Scientist: The target is an antitoxin Xre/MbcA/ParS toxin-binding domain-containing protein from an unclassified Pseudomonas.

Target sequence: MHALNANVGTSSAYRVLLQTFLQIPAQAADLAIHHKVKARFPAELLKEFIDAGSFSREACEIIISLRALDARVSRRQLLSVSDGDRLFRVARVIALAEVAFGGRDKARRWLNAPKQRFRGNSLFGMLTTIVGAFLIEDTLSQLTEGYVL

Starting minibinder: MRFRRRYSDEELRERLREVYRENPELRAFENIEEAISLVSLREVEEFGERYFERLGGEELTEDDFEAALLAVLRRKLRRKR

Colleague: All structures and effects here come from computer prediction, with no binding measured.

Scientist: The first mutant changes binder G to D at position 56, R to M at 75 and L to Y at 77. G56 grazes target K115 and R117, R75 bonds to target Q142 and E145, and L77 has no steady contact. Does this improve predicted binding, or is it a liability?

Colleague: Neither, so the start remains our reference. In a shifted pose, D56 hydrogen-bonds to target W110 and pairs with K115, while M75 and Y77 make no lasting contact. Gains and losses may cancel.

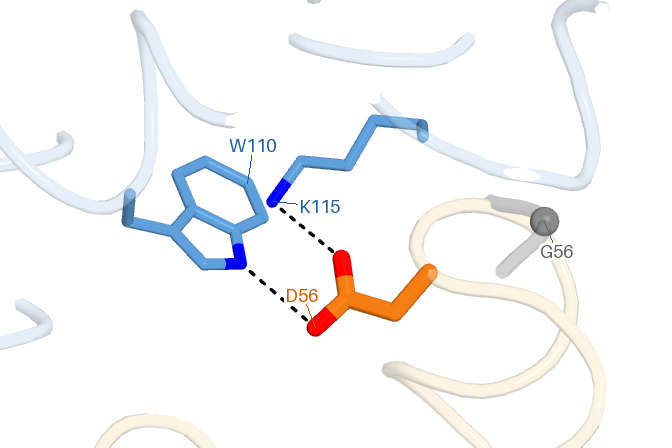
G to D at 56 near target W110 and K115, with the old binder overlaid on the new pose, the old side chain gray, the new orange and target residues blue. These views use one predicted model apiece and draw its polar contacts as dashes; the text goes by what most predictions agree on, which may be fewer bonds.

Scientist: Suppose we have A to S at 71 and R to G at 74. A71 rests on target L143; R74 hydrogen-bonds to the backbone of target V99 and L143 and touches V148. Would the binder be poorer?

Colleague: Yes, it is predicted to be, and has no reliable pose. Losing arginine's bonds may matter, but the serine could contribute.

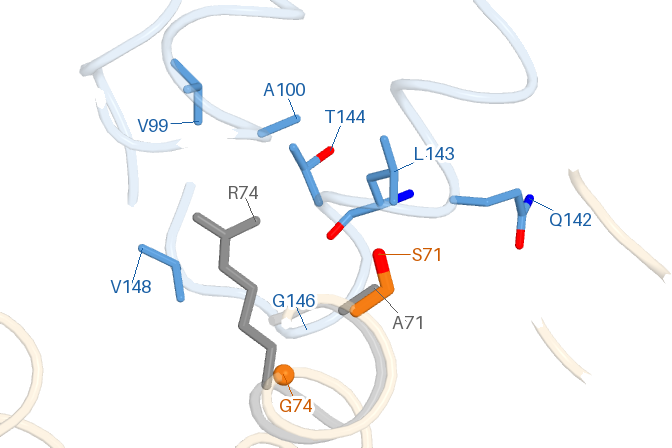
Changes at 71 and 74, overlaid on the reference pose near target V99, L143 and V148.

Scientist: E66 forms a salt bridge with target K106. Is the mutant with E to F at 66 going to bind worse?

Colleague: Yes, worse in the prediction, with no dependable placement. Phenylalanine cannot balance the lysine's charge, which is the likely cost.

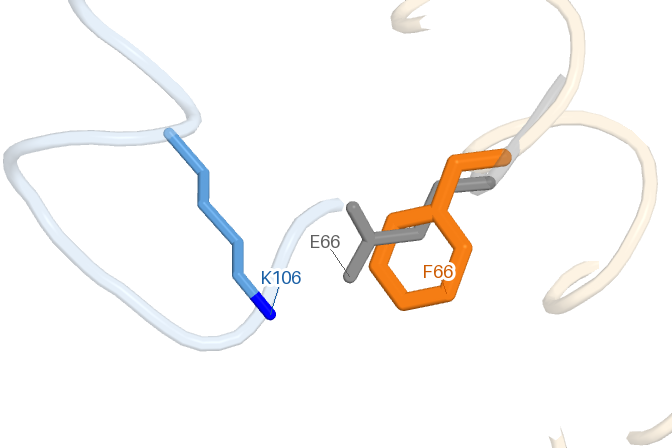
E to F at 66, overlaid on the reference pose beside target K106.

Scientist: Take R to M at 74, the residue bonded to the target's backbone, with R to Y at 79, which has no steady contact. Help or liability?

Colleague: A predicted liability, with an uncertain pose. Methionine is long but lacks arginine's hydrogen-bond donors, though the tyrosine's effect cannot be separated out.

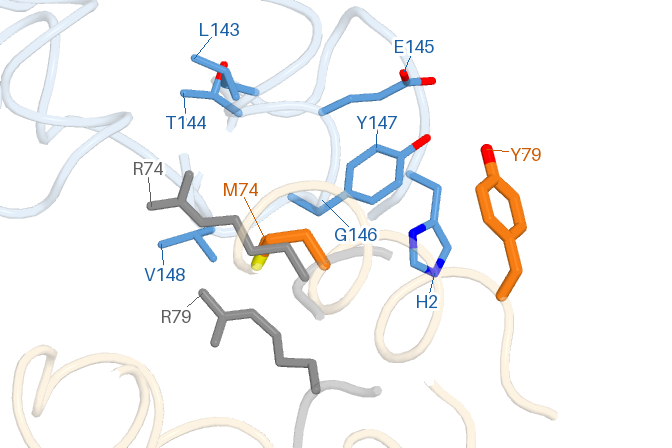
Changes at 74 and 79, overlaid on the reference pose near target H2 and L143 through V148.

Scientist: Suppose we combine L to F at 55 with A to G at 71. L55 lies against target W110, L123, M126, L135, I136 and T139, and A71 against L143. Would binding weaken?

Colleague: No, predicted binding improves, and this becomes the reference. The pose shifts: F55 keeps most of those neighbors and adds target F118, while G71 only brushes L143. The ring may fill this hydrophobic pocket better, though either change could be responsible.

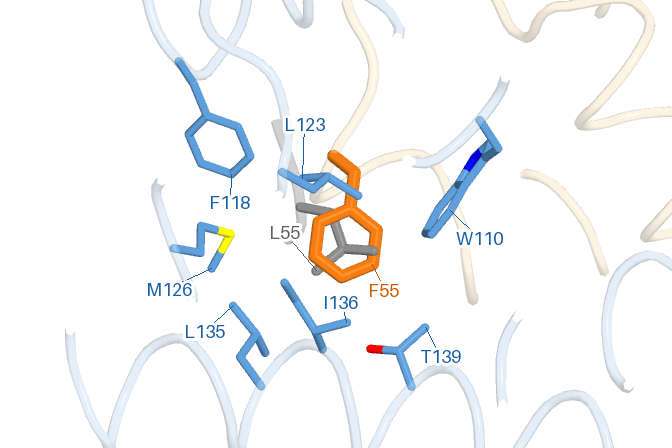
L to F at 55 among target W110, F118, L123, M126, L135, I136 and T139.

Scientist: R74 now bonds to target V99's backbone and lies against V99 and Y147. Is the mutant with R to Y at 74 going to bind worse?

Colleague: Yes, far worse in the prediction, with no trustworthy pose. A rigid ring probably cannot reproduce arginine's reach to the backbone.

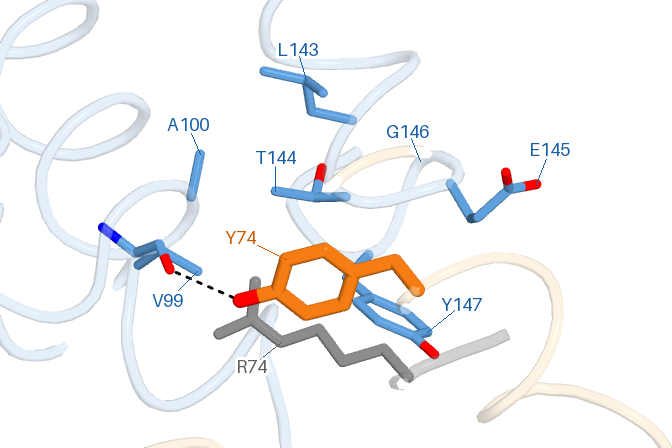
R to Y at 74 near target V99, A100 and Y147.

Scientist: E53's backbone hydrogen-bonds to target R117. Does E to A at 53 help or hurt?

Colleague: Neither, according to the prediction, so the reference stays. Alanine keeps that bond, which needs no particular side chain.

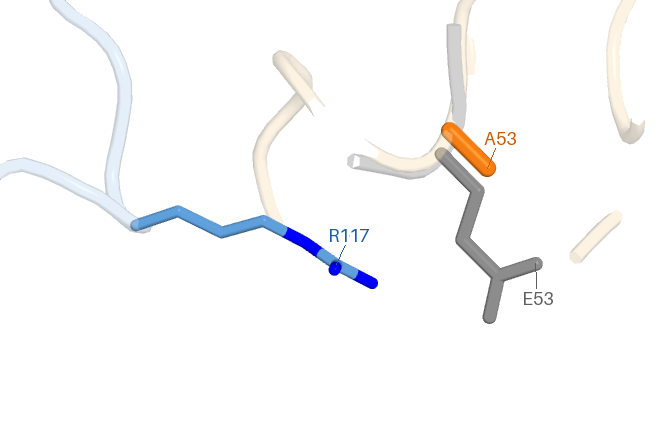
E to A at 53 beside target R117.

Scientist: Suppose R to V at 74 replaces the arginine touching target V99 and Y147. Would the binder be poorer?

Colleague: Yes, predicted to be much poorer, with no credible pose. Valine is short and nonpolar. Together, the substitutions here suggest a need for both length and hydrogen-bond donors.

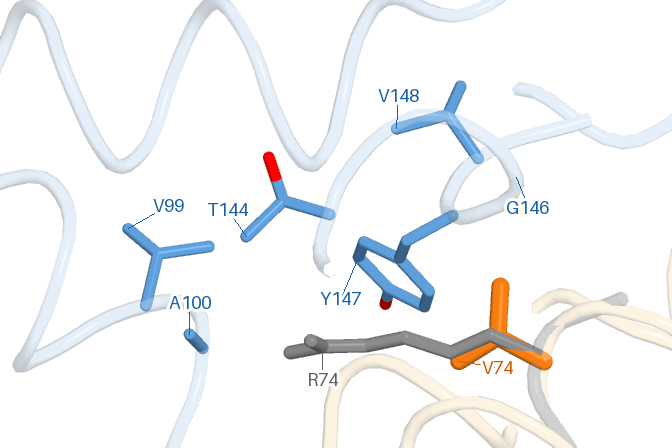
R to V at 74, overlaid on the reference pose near target V99 and Y147.

Scientist: A28 has no steady target contact. Is the mutant with A to Y at 28 going to bind worse?

Colleague: Yes, expected binding is weaker. Y28 reaches target A3, L4 and N5, but binder E53 loses target R117 and binder R78 loses target G146. The new contacts may come at the expense of the main interface.

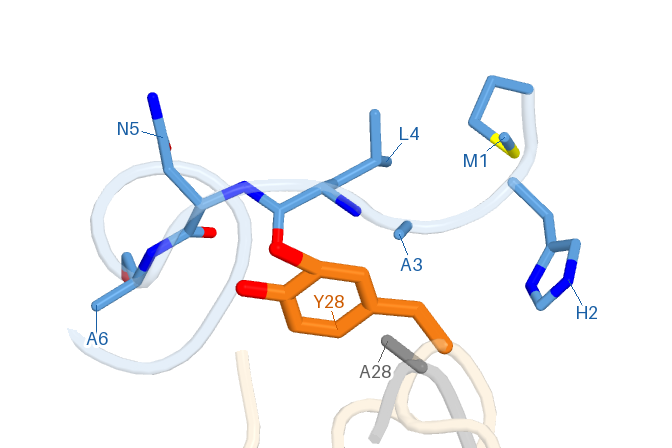
A to Y at 28 beside target M1 through A6.

Scientist: D64 hydrogen-bonds to target W110. Does D to E at 64 improve binding, or is it a liability?

Colleague: It improves predicted binding and becomes the reference. In a shifted pose, E64 keeps the bond, nestles against target F101, W110 and L143, and forms a salt bridge with K115. The extra methylene probably supplies useful reach.

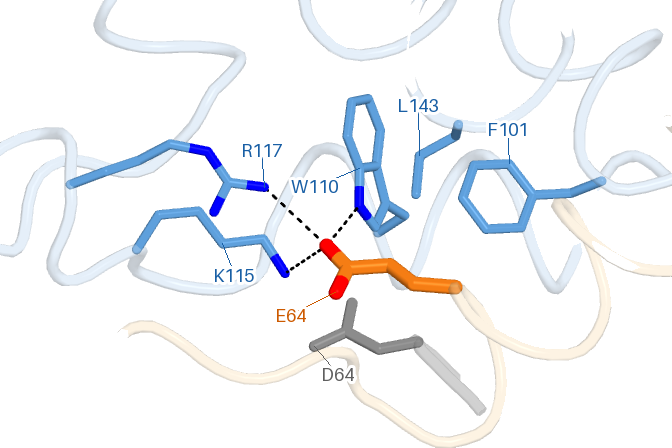
D to E at 64 with target F101, W110, K115, R117 and L143.

Scientist: Suppose we have E to P at 58. This loop glutamate bonds to the backbone of target Q116 and R117 and pairs with R117's charge. Would binding suffer?

Colleague: No, it is predicted to improve, giving a new reference. P58 has no steady contact, but the pose shifts and binder F52 regains target F101 and W110. Proline may stiffen the loop in a shape that favors this packing.

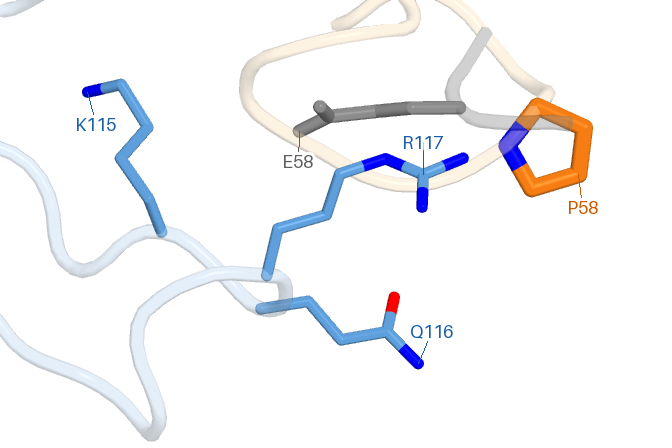
E to P at 58 near target K115, Q116 and R117.

Scientist: E66 still pairs with target K106. Is the mutant with E to R at 66 going to bind worse?

Colleague: Yes, the prediction is worse. The salt bridge disappears, the pose moves, and binder F52 leaves its hydrophobic partners. As with phenylalanine, the missing negative charge probably matters, and arginine may also repel the lysine.

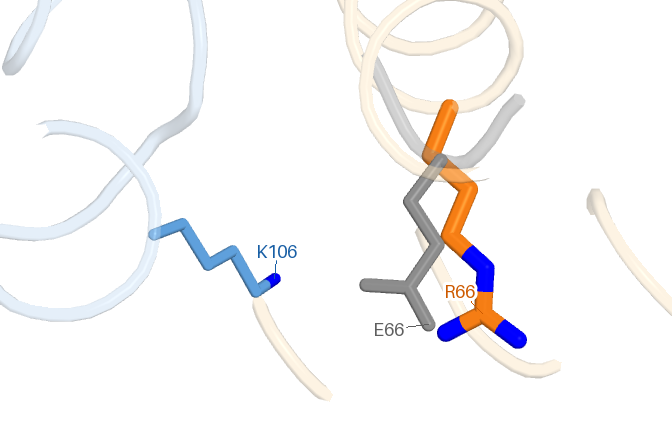
E to R at 66 beside target K106.

Scientist: F52 sits against target F101, W110 and L143. Is F to Q at 52 an improvement or a liability?

Colleague: A predicted liability. The binder shifts, and Q52 makes only a backbone hydrogen bond to target R117. A polar amide is probably a poor cover for that hydrophobic patch.

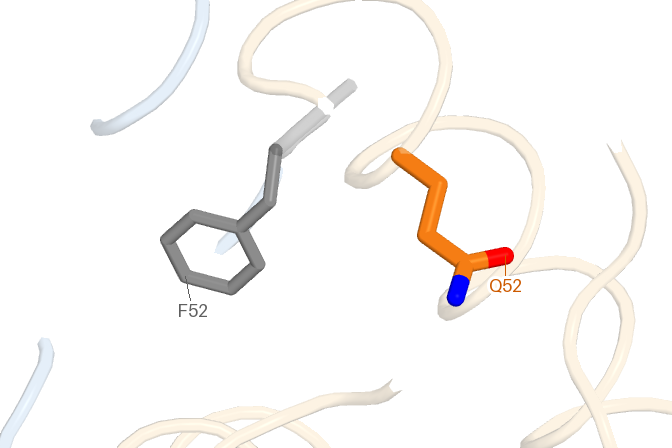
F to Q at 52, with the old binder overlaid on the new pose and no target residue near enough to draw.

Scientist: Suppose we combine I to Q at 36, Y to L at 51 and E to D at 66. I36 has no steady contact, Y51 touches target Q142 and L143, and E66 pairs with target K106. Would the binder be poorer?

Colleague: No, it is predicted to be far better and becomes the reference. L51 adds target T139 and V148, D66 keeps the salt bridge, and Q36 stays off the interface. Binder F47 gains target G146 and Y147. Leucine may allow a snugger fit, but no change is tested alone.

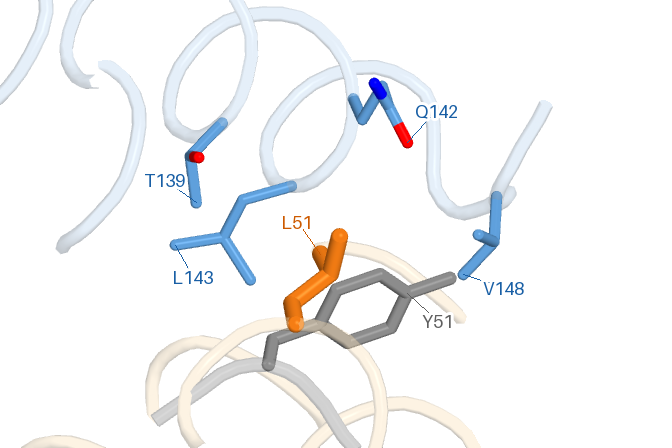
Y to L at 51 with target T139, Q142, L143 and V148.

Scientist: Consider L to E at 41, E to S at 53 and A to L at 67. L41 has no steady contact, E53 grazes target R117, and A67 rests on target F101 and L143. Is this mutant going to bind worse?

Colleague: Yes, predicted binding is much worse, so the reference stays. These positions keep the same contacts, but binder F47 and R50 lose target V148. Leucine might crowd position 67, or E41 might unsettle the fold; the contacts don't decide it.

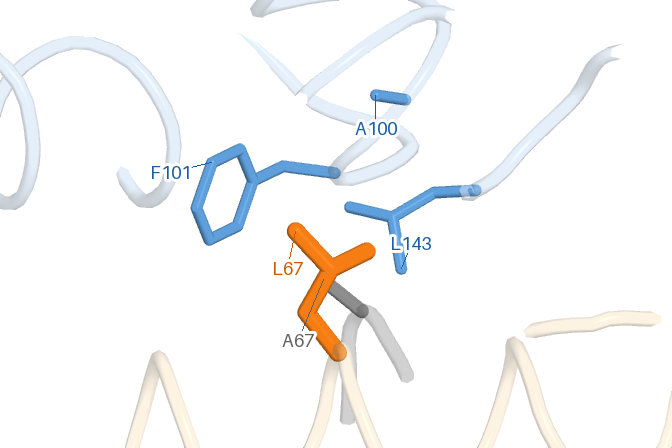
A to L at 67 near target A100, F101 and L143.

Scientist: What about E to F at 64 with A to S at 67? E64 bonds to and leans on target W110, while A67 touches F101 and L143. Help or liability?

Colleague: A large predicted liability. The pose shifts and F64 has no steady contact. S67 bonds to target F101's backbone but loses L143. Either the lost W110 bond or the added polarity at 67 could be to blame.

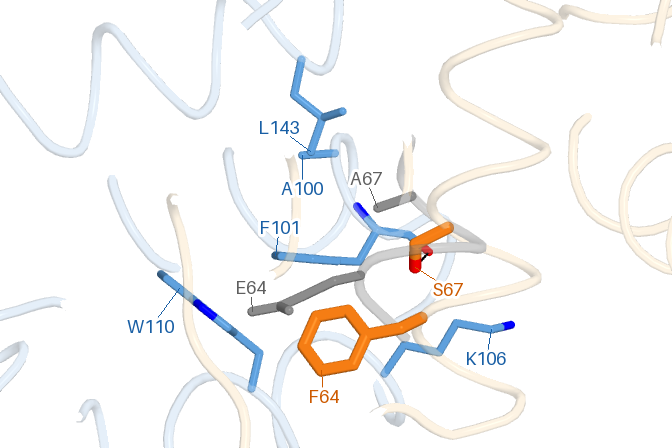
Changes at 64 and 67 near target F101, W110 and L143.

Scientist: Which design is best overall?

Colleague: The one carrying Q36, L51, F55, P58, E64, D66 and G71. It is predicted to bind far better than the start, with a confidently modelled interface.

Final sequence: MRFRRRYSDEELRERLREVYRENPELRAFENIEEAQSLVSLREVEEFGERLFERFGGPELTEDEFDAALLGVLRRKLRRKR

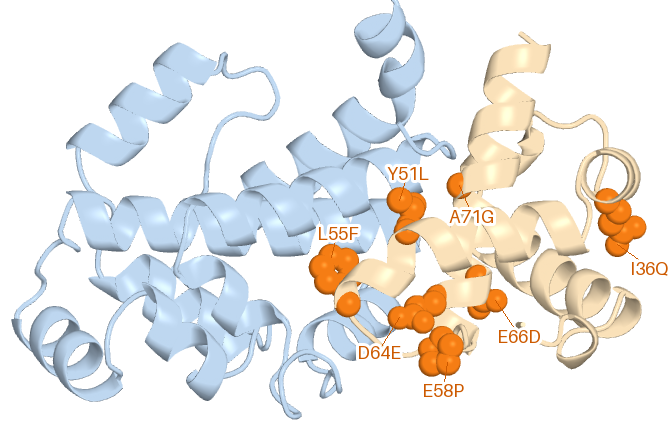
The final complex, with the target pale blue, the binder pale orange and side chains differing from the start as orange spheres.

Scientist: So what does this target want from a binder?

Colleague: The predictions favor a hydrophobic helix face: binder F52 on target F101, W110 and L143, F55 in the pocket around target F118 and L135, and binder F47 and L51 against target L143 and V148. Around it they favor arginine at 74 for target V99's backbone, glutamate at 64 for target W110, an acid at 66 for target K106, and proline in the loop at 58. The preferences for F55, L51 and a small, nonpolar residue at 67 rest on combined changes, so they are less certain. The predictions argue against replacing R74, removing the negative charge at 66, making 52 polar or adding a bulky ring at 28.